# Fitting antibody loops to a hydrophobic patch with an acidic edge

This site on Gem-associated protein 7-like isoform X2, from Diaphorina citri, sets nonpolar side chains beside a stretch rich in aspartate and glutamate. Burying the nonpolar surface is favorable, but burying charged groups and exposed backbone costs energy unless the binder replaces the water they lose.

Target sequence: MDVDRTSSRSDEEIAAEMREKFLKTMSSLSGQPCTINMFERTVVTAEFQGTNSDLTEFYVRNLKTPIGTFHEHALLRVDDIVDIEI

Starting antibody Fv, heavy and light variable domains: VH: EVQLVESGGGLVQPGGSLRLSCAASEIPIFFHAMRWVRQAPGKGLEWVSDIKNSRYKSYADSVKGRFSISRDNSKNTMYLQMSDLRAEDTAVYYCARSSSRLRYAFDVWGQGTTVTVSS VL: DIQMTQSPASLSASVGDRVTISCQASQDISNELNWYQHKPGRAPKLLIFDATSLHTGVPSRFSGSGSGTHFTLTISSLQPEDIATYYCLQNYNDPSTFGGGTKVEIK

Predicted structure:
């Protein structure tokens, strides 16, 4: 019996692997300090906590604004974010 | 370490369509602006498209109206939907990310996926 | 669009030589210029961002200089692994635009 297949992974197998890595990453980020660059050049700091199921919002704790306002809990819209650095 | 993996390239006839994917690992794709860059055979690098979020997308003039960039945050994947493909769209397509820490330099790149448009 | 002009288009040098590549912008871009190394069949690799800042893991023989409209990438002592095409990229205005590239070869 001839074996003529290569050992390369399919696109579906690669996609499944990348999705698994993403889920592990999201779990590991909970509680991590982050710097969030918002539109209008506003930069805030907080602790990342989690996201809603469709990833349109994310929850943070201890949000600090540039003018010194503090929010123990905050919900941010993903579409208002330019960049998040953890 | 952060990895980007492109897929969906192939051989297609002029006027055809193809969807490229860029899957990300180790970091949520919505954390950073994402890019498509291409290199035609024997040519230099050419920026194609950017996405920052659902409202802020941009395109090179050469692809405007024919290509559409999007992302699916739940799959941690960015897409490039290519339509009305032409011979000059033949290239290796790279995805890349940029971050504010590096003043939005394109710091992480995938290995590329090849699109060939020929009759 | 901001046009980026690189020179020379190609060069050939010996191992150990000092190599200099120029990039000229069609307008003032402050320091928002990045340098990339690209080898065939490989992903492009960031070398320098913000005109002068060395990216993590890049050998110290690479350096960048300039601001405004004229920028330079220097390799202080060319090594065999530095054979590649080098690109500048401006990030000052959309669309981001690349220079035409400089192919570096070993004699």
């Amino acid at each position: 019996m001839d074996v003529d297949r290569t050992s390369s992974r399919s696109d579906e197998e690669i996609a499944a692997e990348m999705r698994e890595k993403f889920l592990k990453t999201m779990s590991s980020l909970s509680g991590q300090p982050c710097t969030i660059n918002m539109f209008e050049r506003t930069v805030v700091t907080a602790e990342f906590q989690g996201t809603n199921s469709d990833l349109t919002e994310f929850y943070v704790r201890n949000l600090k604004t540039p003018i010194g306002t503090f929010h123990e809990h905050a919900l941010l819209r993903v579409d208002d974010i330019v960049d998040i650095e953890i | 370490e952060v990895q980007l993996v492109e897929s969906g390239g192939g051989l297609v006839q002029p006027g055809g369509s193809l969807r490229l994917s860029c899957a990300a690992s180790e970091i949520p794709i919505f954390f950073h602006a994402m890019r498509w860059v291409r290199q035609a055979p024997g040519k230099g690098l050419e920026w194609v498209s950017d996405i920052k979020n659902s409202r802020y997308k941009s395109y090179a003039d050469s692809v405007k109206g024919r290509f559409s960039i999007s992302r699916d945050n739940s799959k941690n994947t960015m897409y490039l939907q290519m339509s009305d493909l032409r011979a000059e769209d033949t290239a290796v397509y790279y995805c890349a990310r940029s971050s504010s820490r590096l003043r939005y330099a394109f710091d992480v790149w995938g290995q590329g996926t090849t699109v060939t448009v020929s009759s | 669009d901001i046009q980026m002009t690189q020179s020379p288009a190609s060069l050939s040098a010996s191992v150990g030589d000092r190599v200099t590549i120029s990039c000229q912008a069609s307008q003032d871009i402050s320091n928002e210029l990045n340098w990339y190394q690209h080898k065939p069949g490989r992903a492009p690799k960031l070398l320098i961002f913000d005109a002068t800042s060395l990216h993590t893991g890049v050998p110290s023989r690479f350096s960048g200089s300039g601001s405004g409209t004229h920028f330079t990438l220097t390799i202080s002592s060319l090594q065999p692994e530095d054979i590649a095409t080098y690109y500048c990229l401006q990030n000052y205005n959309d669309p981001s635009t690349f220079g035409g590239g400089t192919k570096v070869e070993i004699k």

All structures and outcomes here are computed, and none comes from an experiment. Numbering runs sequentially along each chain and follows no antibody scheme.

The starting contacts come from the heavy chain. Its CDR-H1 loop covers the nonpolar patch, CDR-H2 meets target Phe39, Asp79 and Asp80, and CDR-H3 follows the target strand from Val82 to Glu85. Each candidate is made from, and compared with, the best design so far, called the reference.

## The CDR-H2 rim and the hydrophobic patch

Heavy Tyr56 in CDR-H2 rests against target Phe39. What happens on mutating Tyr56 to Arg?

Result: Computed binding goes down. Arginine still reaches Phe39 and hydrogen bonds to the backbone of target Asp79, but heavy Asn53 loses its hold on that aspartate. The new bond may simply displace an existing one.

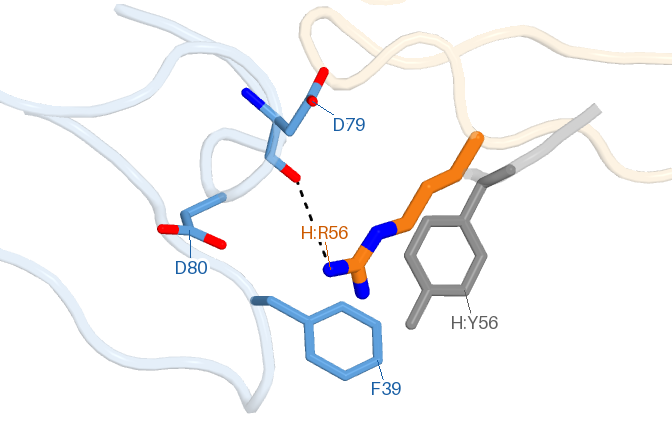
Heavy Tyr56 to Arg beside target Phe39, Asp79 and Asp80, with the old side chain gray, the new one orange and target residues blue. Each close-up shows one of several predicted models, with close polar atoms joined by dashes; the text follows the consensus of the predictions, so the two can differ.

Heavy Arg55 forms a salt bridge with target Asp80 and bonds to the Asp79 backbone, while lying near the like charge of target Arg77. What follows from Arg55 to Tyr together with heavy Tyr56 to Lys, at the Phe39 contact?

Result: The candidate is a far poorer predicted binder, with no reliable placement on the target. Removing a salt bridge and an aromatic contact together may be responsible, but their effects cannot be separated.

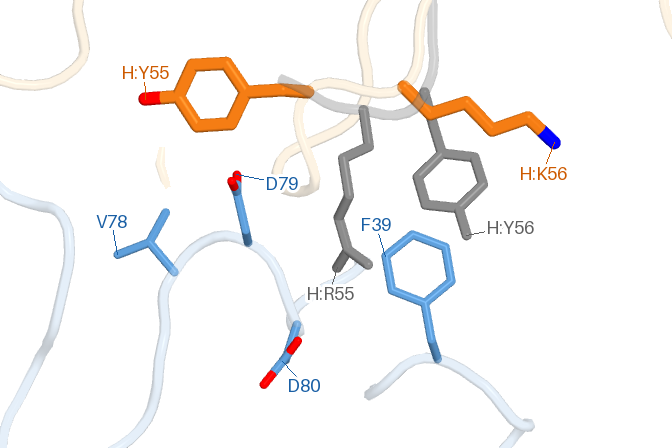
Heavy Arg55 to Tyr and Tyr56 to Lys, overlaid on the reference pose near target Phe39, Asp79 and Asp80.

Heavy Phe30 in CDR-H1 lies against target Leu55, Val78 and Ile84, while heavy Ser98 in CDR-H3 grazes target Asp83. How do Phe30 to Leu and Ser98 to Tyr fare?

Result: The pair underperforms in silico. Leucine shifts to target Phe22 and Phe58, tyrosine gains little, and heavy His32 and Ser100 each lose an interaction with Asp83. Crowding by the tyrosine is plausible, though unproven.

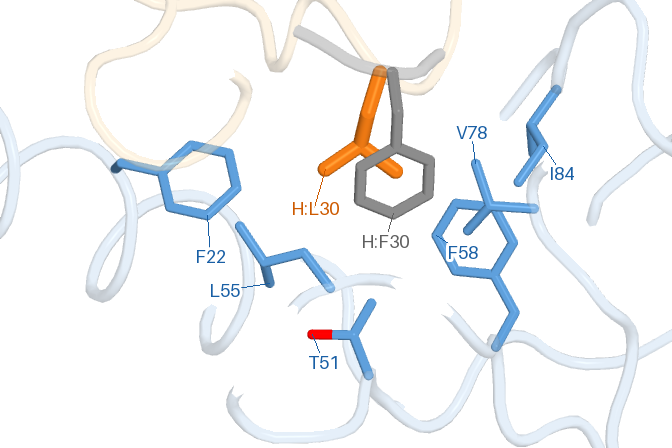
Heavy Phe30 to Leu among target Phe22, Leu55, Phe58, Val78 and Ile84.

Heavy His32 in CDR-H1 hydrogen bonds to target Asp83. What if His32 to Tyr is combined with heavy Tyr56 to Leu, opposite target Phe39?

Result: The combination is predicted to weaken binding. Its bound arrangement is too uncertain for contacts to explain why.

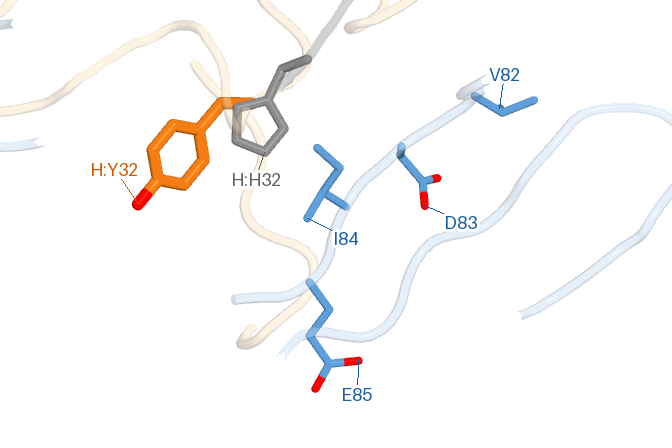
Heavy His32 to Tyr beside target Val82, Asp83, Ile84 and Glu85.

Heavy Phe31 in CDR-H1 nestles among target Leu29, Ile84 and Ile86, and its backbone hydrogen bonds to that of Ile84. What does Phe31 to Ala do?

Result: It scores below the reference, which remains the starting design. No dependable pose emerges, but a methyl group probably leaves much of the ring's space unfilled.

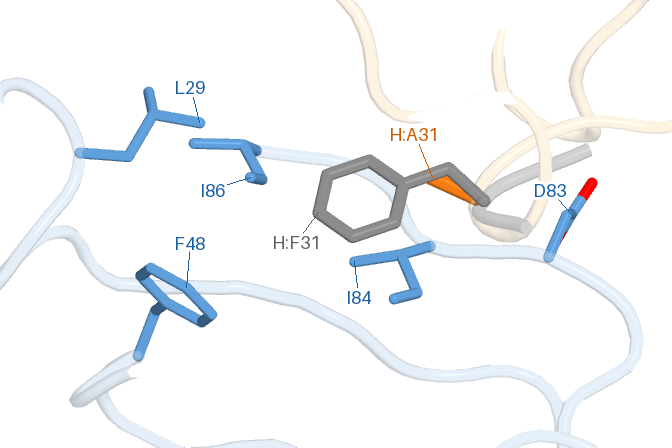
Heavy Phe31 to Ala among target Leu29, Phe48, Ile84 and Ile86.

## The acidic edge

In CDR-H3, heavy Ser99 only brushes target Asp83 and Glu85, and heavy Tyr104 leans on target Val82 and Asp83. What is the effect of Ser99 to Arg with Tyr104 to Phe?

Result: Computed binding goes up, and both mutations enter the reference. Arginine lies along Glu85 and forms a salt bridge with it, while phenylalanine keeps the Val82 contact. Charge pairing is a likely contributor, although neither mutation is tested alone. The gain comes despite loss of the bond from heavy His32 to Asp83.

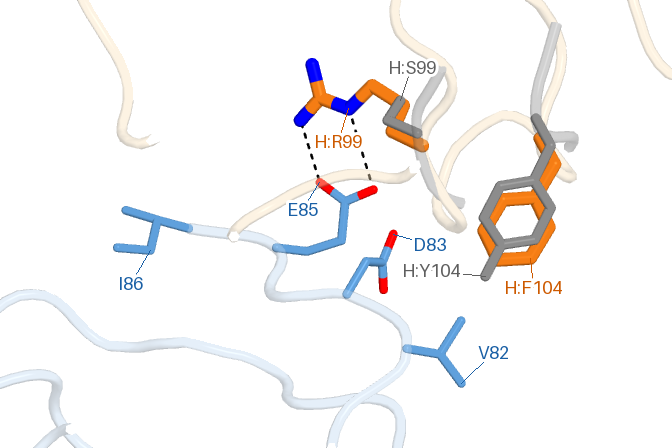
Heavy Ser99 to Arg and Tyr104 to Phe beside target Val82, Asp83 and Glu85.

Heavy Arg55 still bonds to the backbone of target Asp79 and pairs with Asp80. Does Arg55 to Lys make a difference?

Result: Predicted binding is about the same, and the reference keeps arginine. Lysine hardly reaches either aspartate, suggesting that these particular bonds add little or that a nearby positive charge suffices.

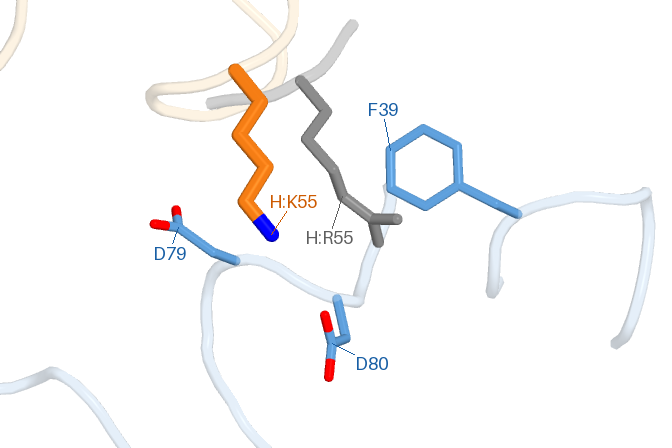
Heavy Arg55 to Lys near target Phe39, Asp79 and Asp80.

Heavy Ser54 in CDR-H2 hydrogen bonds to target Asp79 through both side chain and backbone. Heavy Phe31 now touches target Leu29, Phe48, Ile84 and Ile86. What comes of Phe31 to Tyr plus Ser54 to Gly?

Result: This candidate scores far below the reference. Tyrosine keeps the backbone bond to Ile84 and meets target Phe58, but leaves Leu29 and Phe48. Glycine gives up the bonds to Asp79. A hydroxyl in nonpolar surroundings and a poorly partnered carboxylate could each be costly.

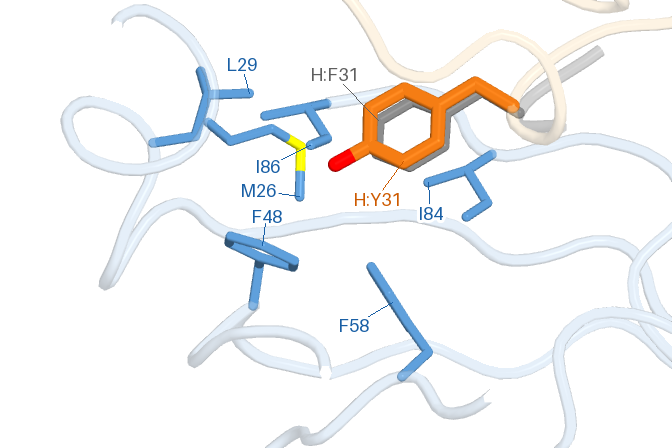
Heavy Phe31 to Tyr among target Leu29, Phe48, Phe58, Ile84 and Ile86.

## CDR-H1 between helix and strand

Heavy Phe30 now contacts target Thr51, Leu55 and Val78. Heavy Arg101 in CDR-H3 lies against target Glu85 and bonds to it through its own backbone. How does Phe30 to Leu with Arg101 to Gln compare?

Result: Computed binding is essentially unchanged, so neither mutation is carried forward. Leucine meets target Leu55 and Phe58, and glutamine preserves the Glu85 contacts, presumably because a backbone bond needs no charged side chain.

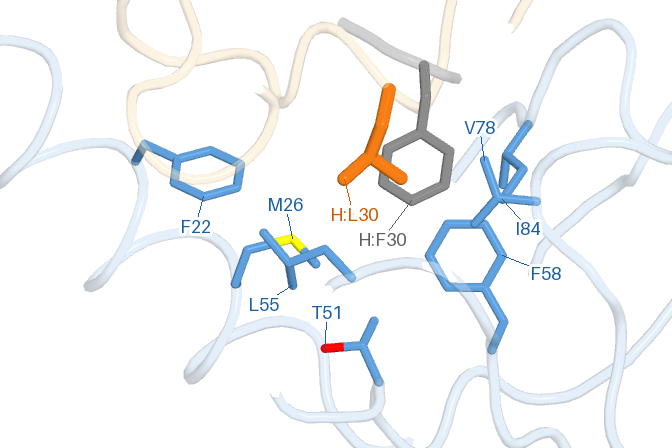
Heavy Phe30 to Leu near target Thr51, Leu55, Phe58 and Val78.

Heavy Glu26 in CDR-H1 skims Thr25 on the target helix, and heavy Tyr56 still adjoins target Phe39. What happens with Glu26 to Tyr and Tyr56 to Thr?

Result: The candidate is a poorer predicted binder. The new tyrosine reaches target Lys21 and its backbone bonds to Thr25, but threonine nearly loses Phe39. That loss may outweigh the gains. Every replacement of heavy Tyr56 accompanies a decline, though only arginine is tested alone.

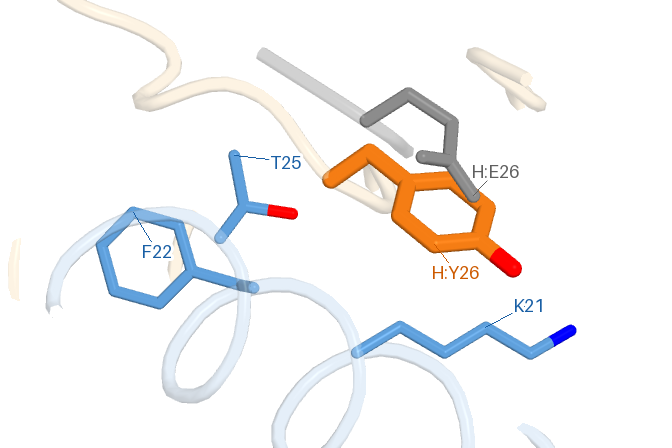
Heavy Glu26 to Tyr beside target Lys21, Phe22 and Thr25.

In this reference, heavy His32 makes only glancing contact with target Asp83, Ile84 and Glu85. What does His32 to Val change?

Result: The mutation is predicted to weaken binding. Valine stays marginally in touch with Asp83, while backbone bonds disappear from heavy Ser54 to target Asp79 and from heavy Ser100 and Arg101 to Glu85. Histidine may help seat the neighboring loops even when its direct contacts are slight.

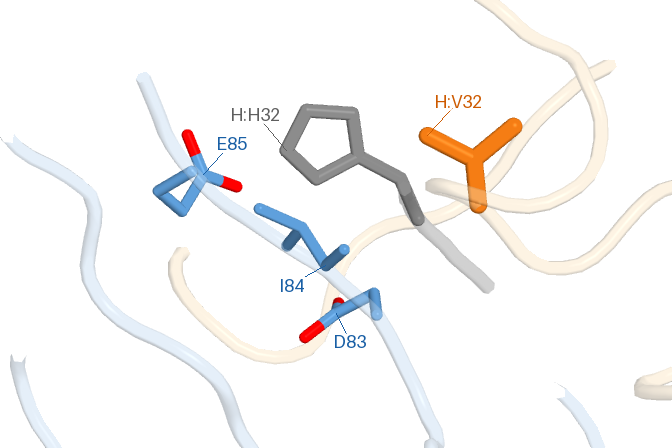
Heavy His32 to Val near target Asp83, Ile84 and Glu85.

Heavy Ala33 sits just within reach of target Val82. How does Ala33 to Pro fare?

Result: It outperforms the reference in silico and replaces it. Proline settles against Val82, heavy His32 regains its bond to target Asp83, and heavy Lys52 meets target Phe39. Proline restricts backbone rotation, so it may hold the loop in a suitable shape while adding nonpolar contact.

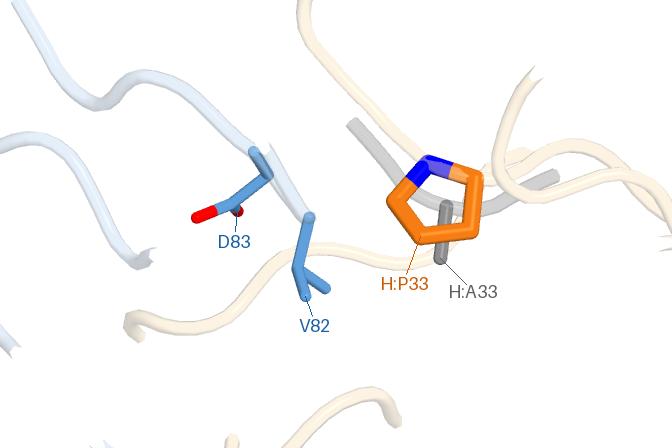
Heavy Ala33 to Pro beside target Val82 and Asp83.

Heavy Pro28 lies against Phe22, Met26 and Leu29 of the target helix, and heavy Phe30 against target Thr51 and Val78. What follows from Pro28 to Ile with Phe30 to Leu?

Result: This is a better predicted binder and becomes the reference. Isoleucine contacts target Thr25 and Met26, leucine contacts target Phe58 and Val78, and heavy Phe31 adds Met26 and Phe58. In the framework, heavy Lys75 reaches target Met18 as heavy Asn73 and Asn76 lose contacts. The loop appears to fit the patch more closely. Since Leu30 brings no gain in its earlier pairings, any benefit from it may depend on its neighbors.

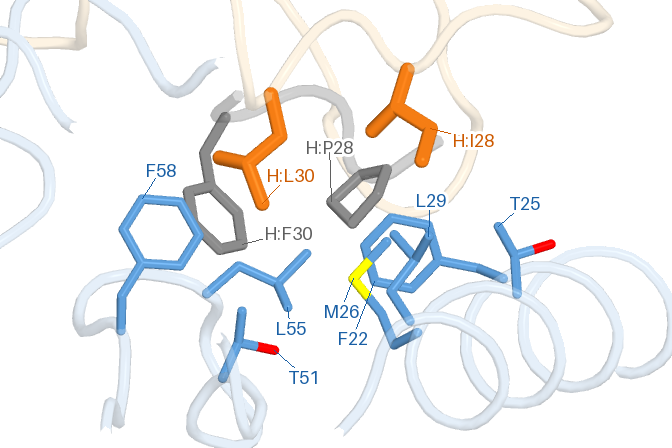
Heavy Pro28 to Ile and Phe30 to Leu among target Phe22, Thr25, Met26, Leu29 and Phe58.

Heavy Ile28 touches target Thr25 and Met26, and heavy Arg99 pairs with target Glu85. What if both revert, Ile28 to Pro and Arg99 to Ser?

Result: Computed binding drops. Proline returns to target Phe22 and keeps Met26, heavy Leu30 loses target Val78, and serine offers Glu85 a hydrogen bond in place of the salt bridge. This suggests that Ile28, Arg99 or both are useful, and the reference retains them.

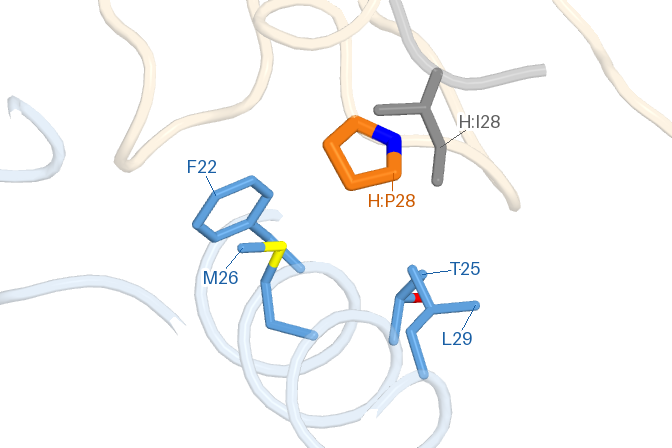
Heavy Ile28 to Pro beside target Phe22, Thr25, Met26 and Leu29.

Heavy Pro33, as modelled for this comparison, lightly touches target Val82 and Asp83. What is the effect of Pro33 to Ser?

Result: Serine scores below proline. It still grazes Val82, and the contacts do little to explain the decline. Proline's advantage over both alanine and serine is consistent with a role in loop shape.

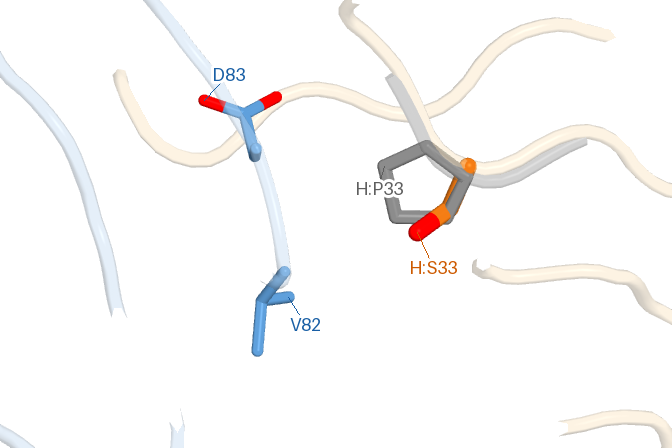
Heavy Pro33 to Ser near target Val82 and Asp83.

Heavy Phe31 is now surrounded by target Met26, Leu29, Phe48, Phe58, Ile84 and Ile86. What does Phe31 to Tyr do on its own?

Result: It is predicted to weaken binding greatly and is not kept. Tyrosine retains Phe58 and Ile84, including the backbone bond, but loses the rest of the pocket. The only addition is a hydroxyl, which probably finds neither room nor a polar partner. This mutation could also account for much of the decline in its earlier pairing with heavy Ser54 to Gly.

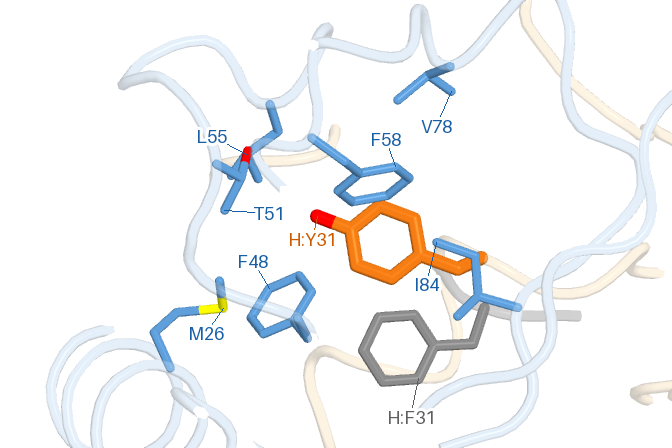
Heavy Phe31 to Tyr among target Met26, Phe48, Phe58 and Ile84.

## The whole interface

The best design carries heavy Pro28 to Ile, Phe30 to Leu, Ala33 to Pro, Ser99 to Arg and Tyr104 to Phe, with the light chain unchanged. It is a far better predicted binder than the start, and its interface is modelled with confidence.

Final sequence: VH: EVQLVESGGGLVQPGGSLRLSCAASEIIILFHPMRWVRQAPGKGLEWVSDIKNSRYKSYADSVKGRFSISRDNSKNTMYLQMSDLRAEDTAVYYCARSRSRLRFAFDVWGQGTTVTVSS VL: DIQMTQSPASLSASVGDRVTISCQASQDISNELNWYQHKPGRAPKLLIFDATSLHTGVPSRFSGSGSGTHFTLTISSLQPEDIATYYCLQNYNDPSTFGGGTKVEIK

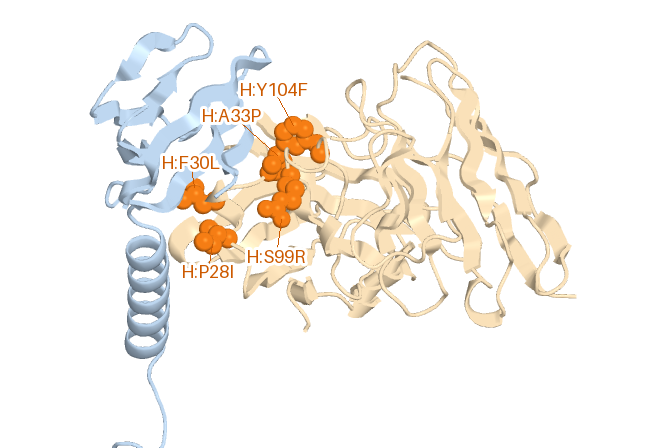
The whole final complex, with the target pale blue, the binder pale orange and side chains that differ from the start as orange spheres.

In the hydrophobic patch, the predictions favor phenylalanine at heavy position 31, with its ring in the pocket and its backbone bonded to target Ile84. Around it they favor the aliphatic pair of heavy Ile28 and Leu30, followed by His32 near target Asp83 and a rigid heavy Pro33.

Along the acidic edge, they favor hydrogen bond donors and positive charge. Heavy Asn53 and Ser54 engage target Asp79, heavy Ser100 bonds to target Asn37, Asp83 and Glu85, and heavy Arg99 and Arg101 pair with Glu85. Aromatic heavy Tyr56 and Phe104 cover target Phe39 and Val82, respectively. Support for heavy Ile28, Leu30, Arg99 and Phe104 comes only from paired mutations. Heavy position 55 tolerates lysine, and 101 appears to tolerate glutamine.

The predictions argue most strongly against adding a hydroxyl to heavy Phe31. They also disfavor removing that ring, replacing heavy His32 or Pro33, and giving up heavy Tyr56, even in exchange for a new hydrogen bond.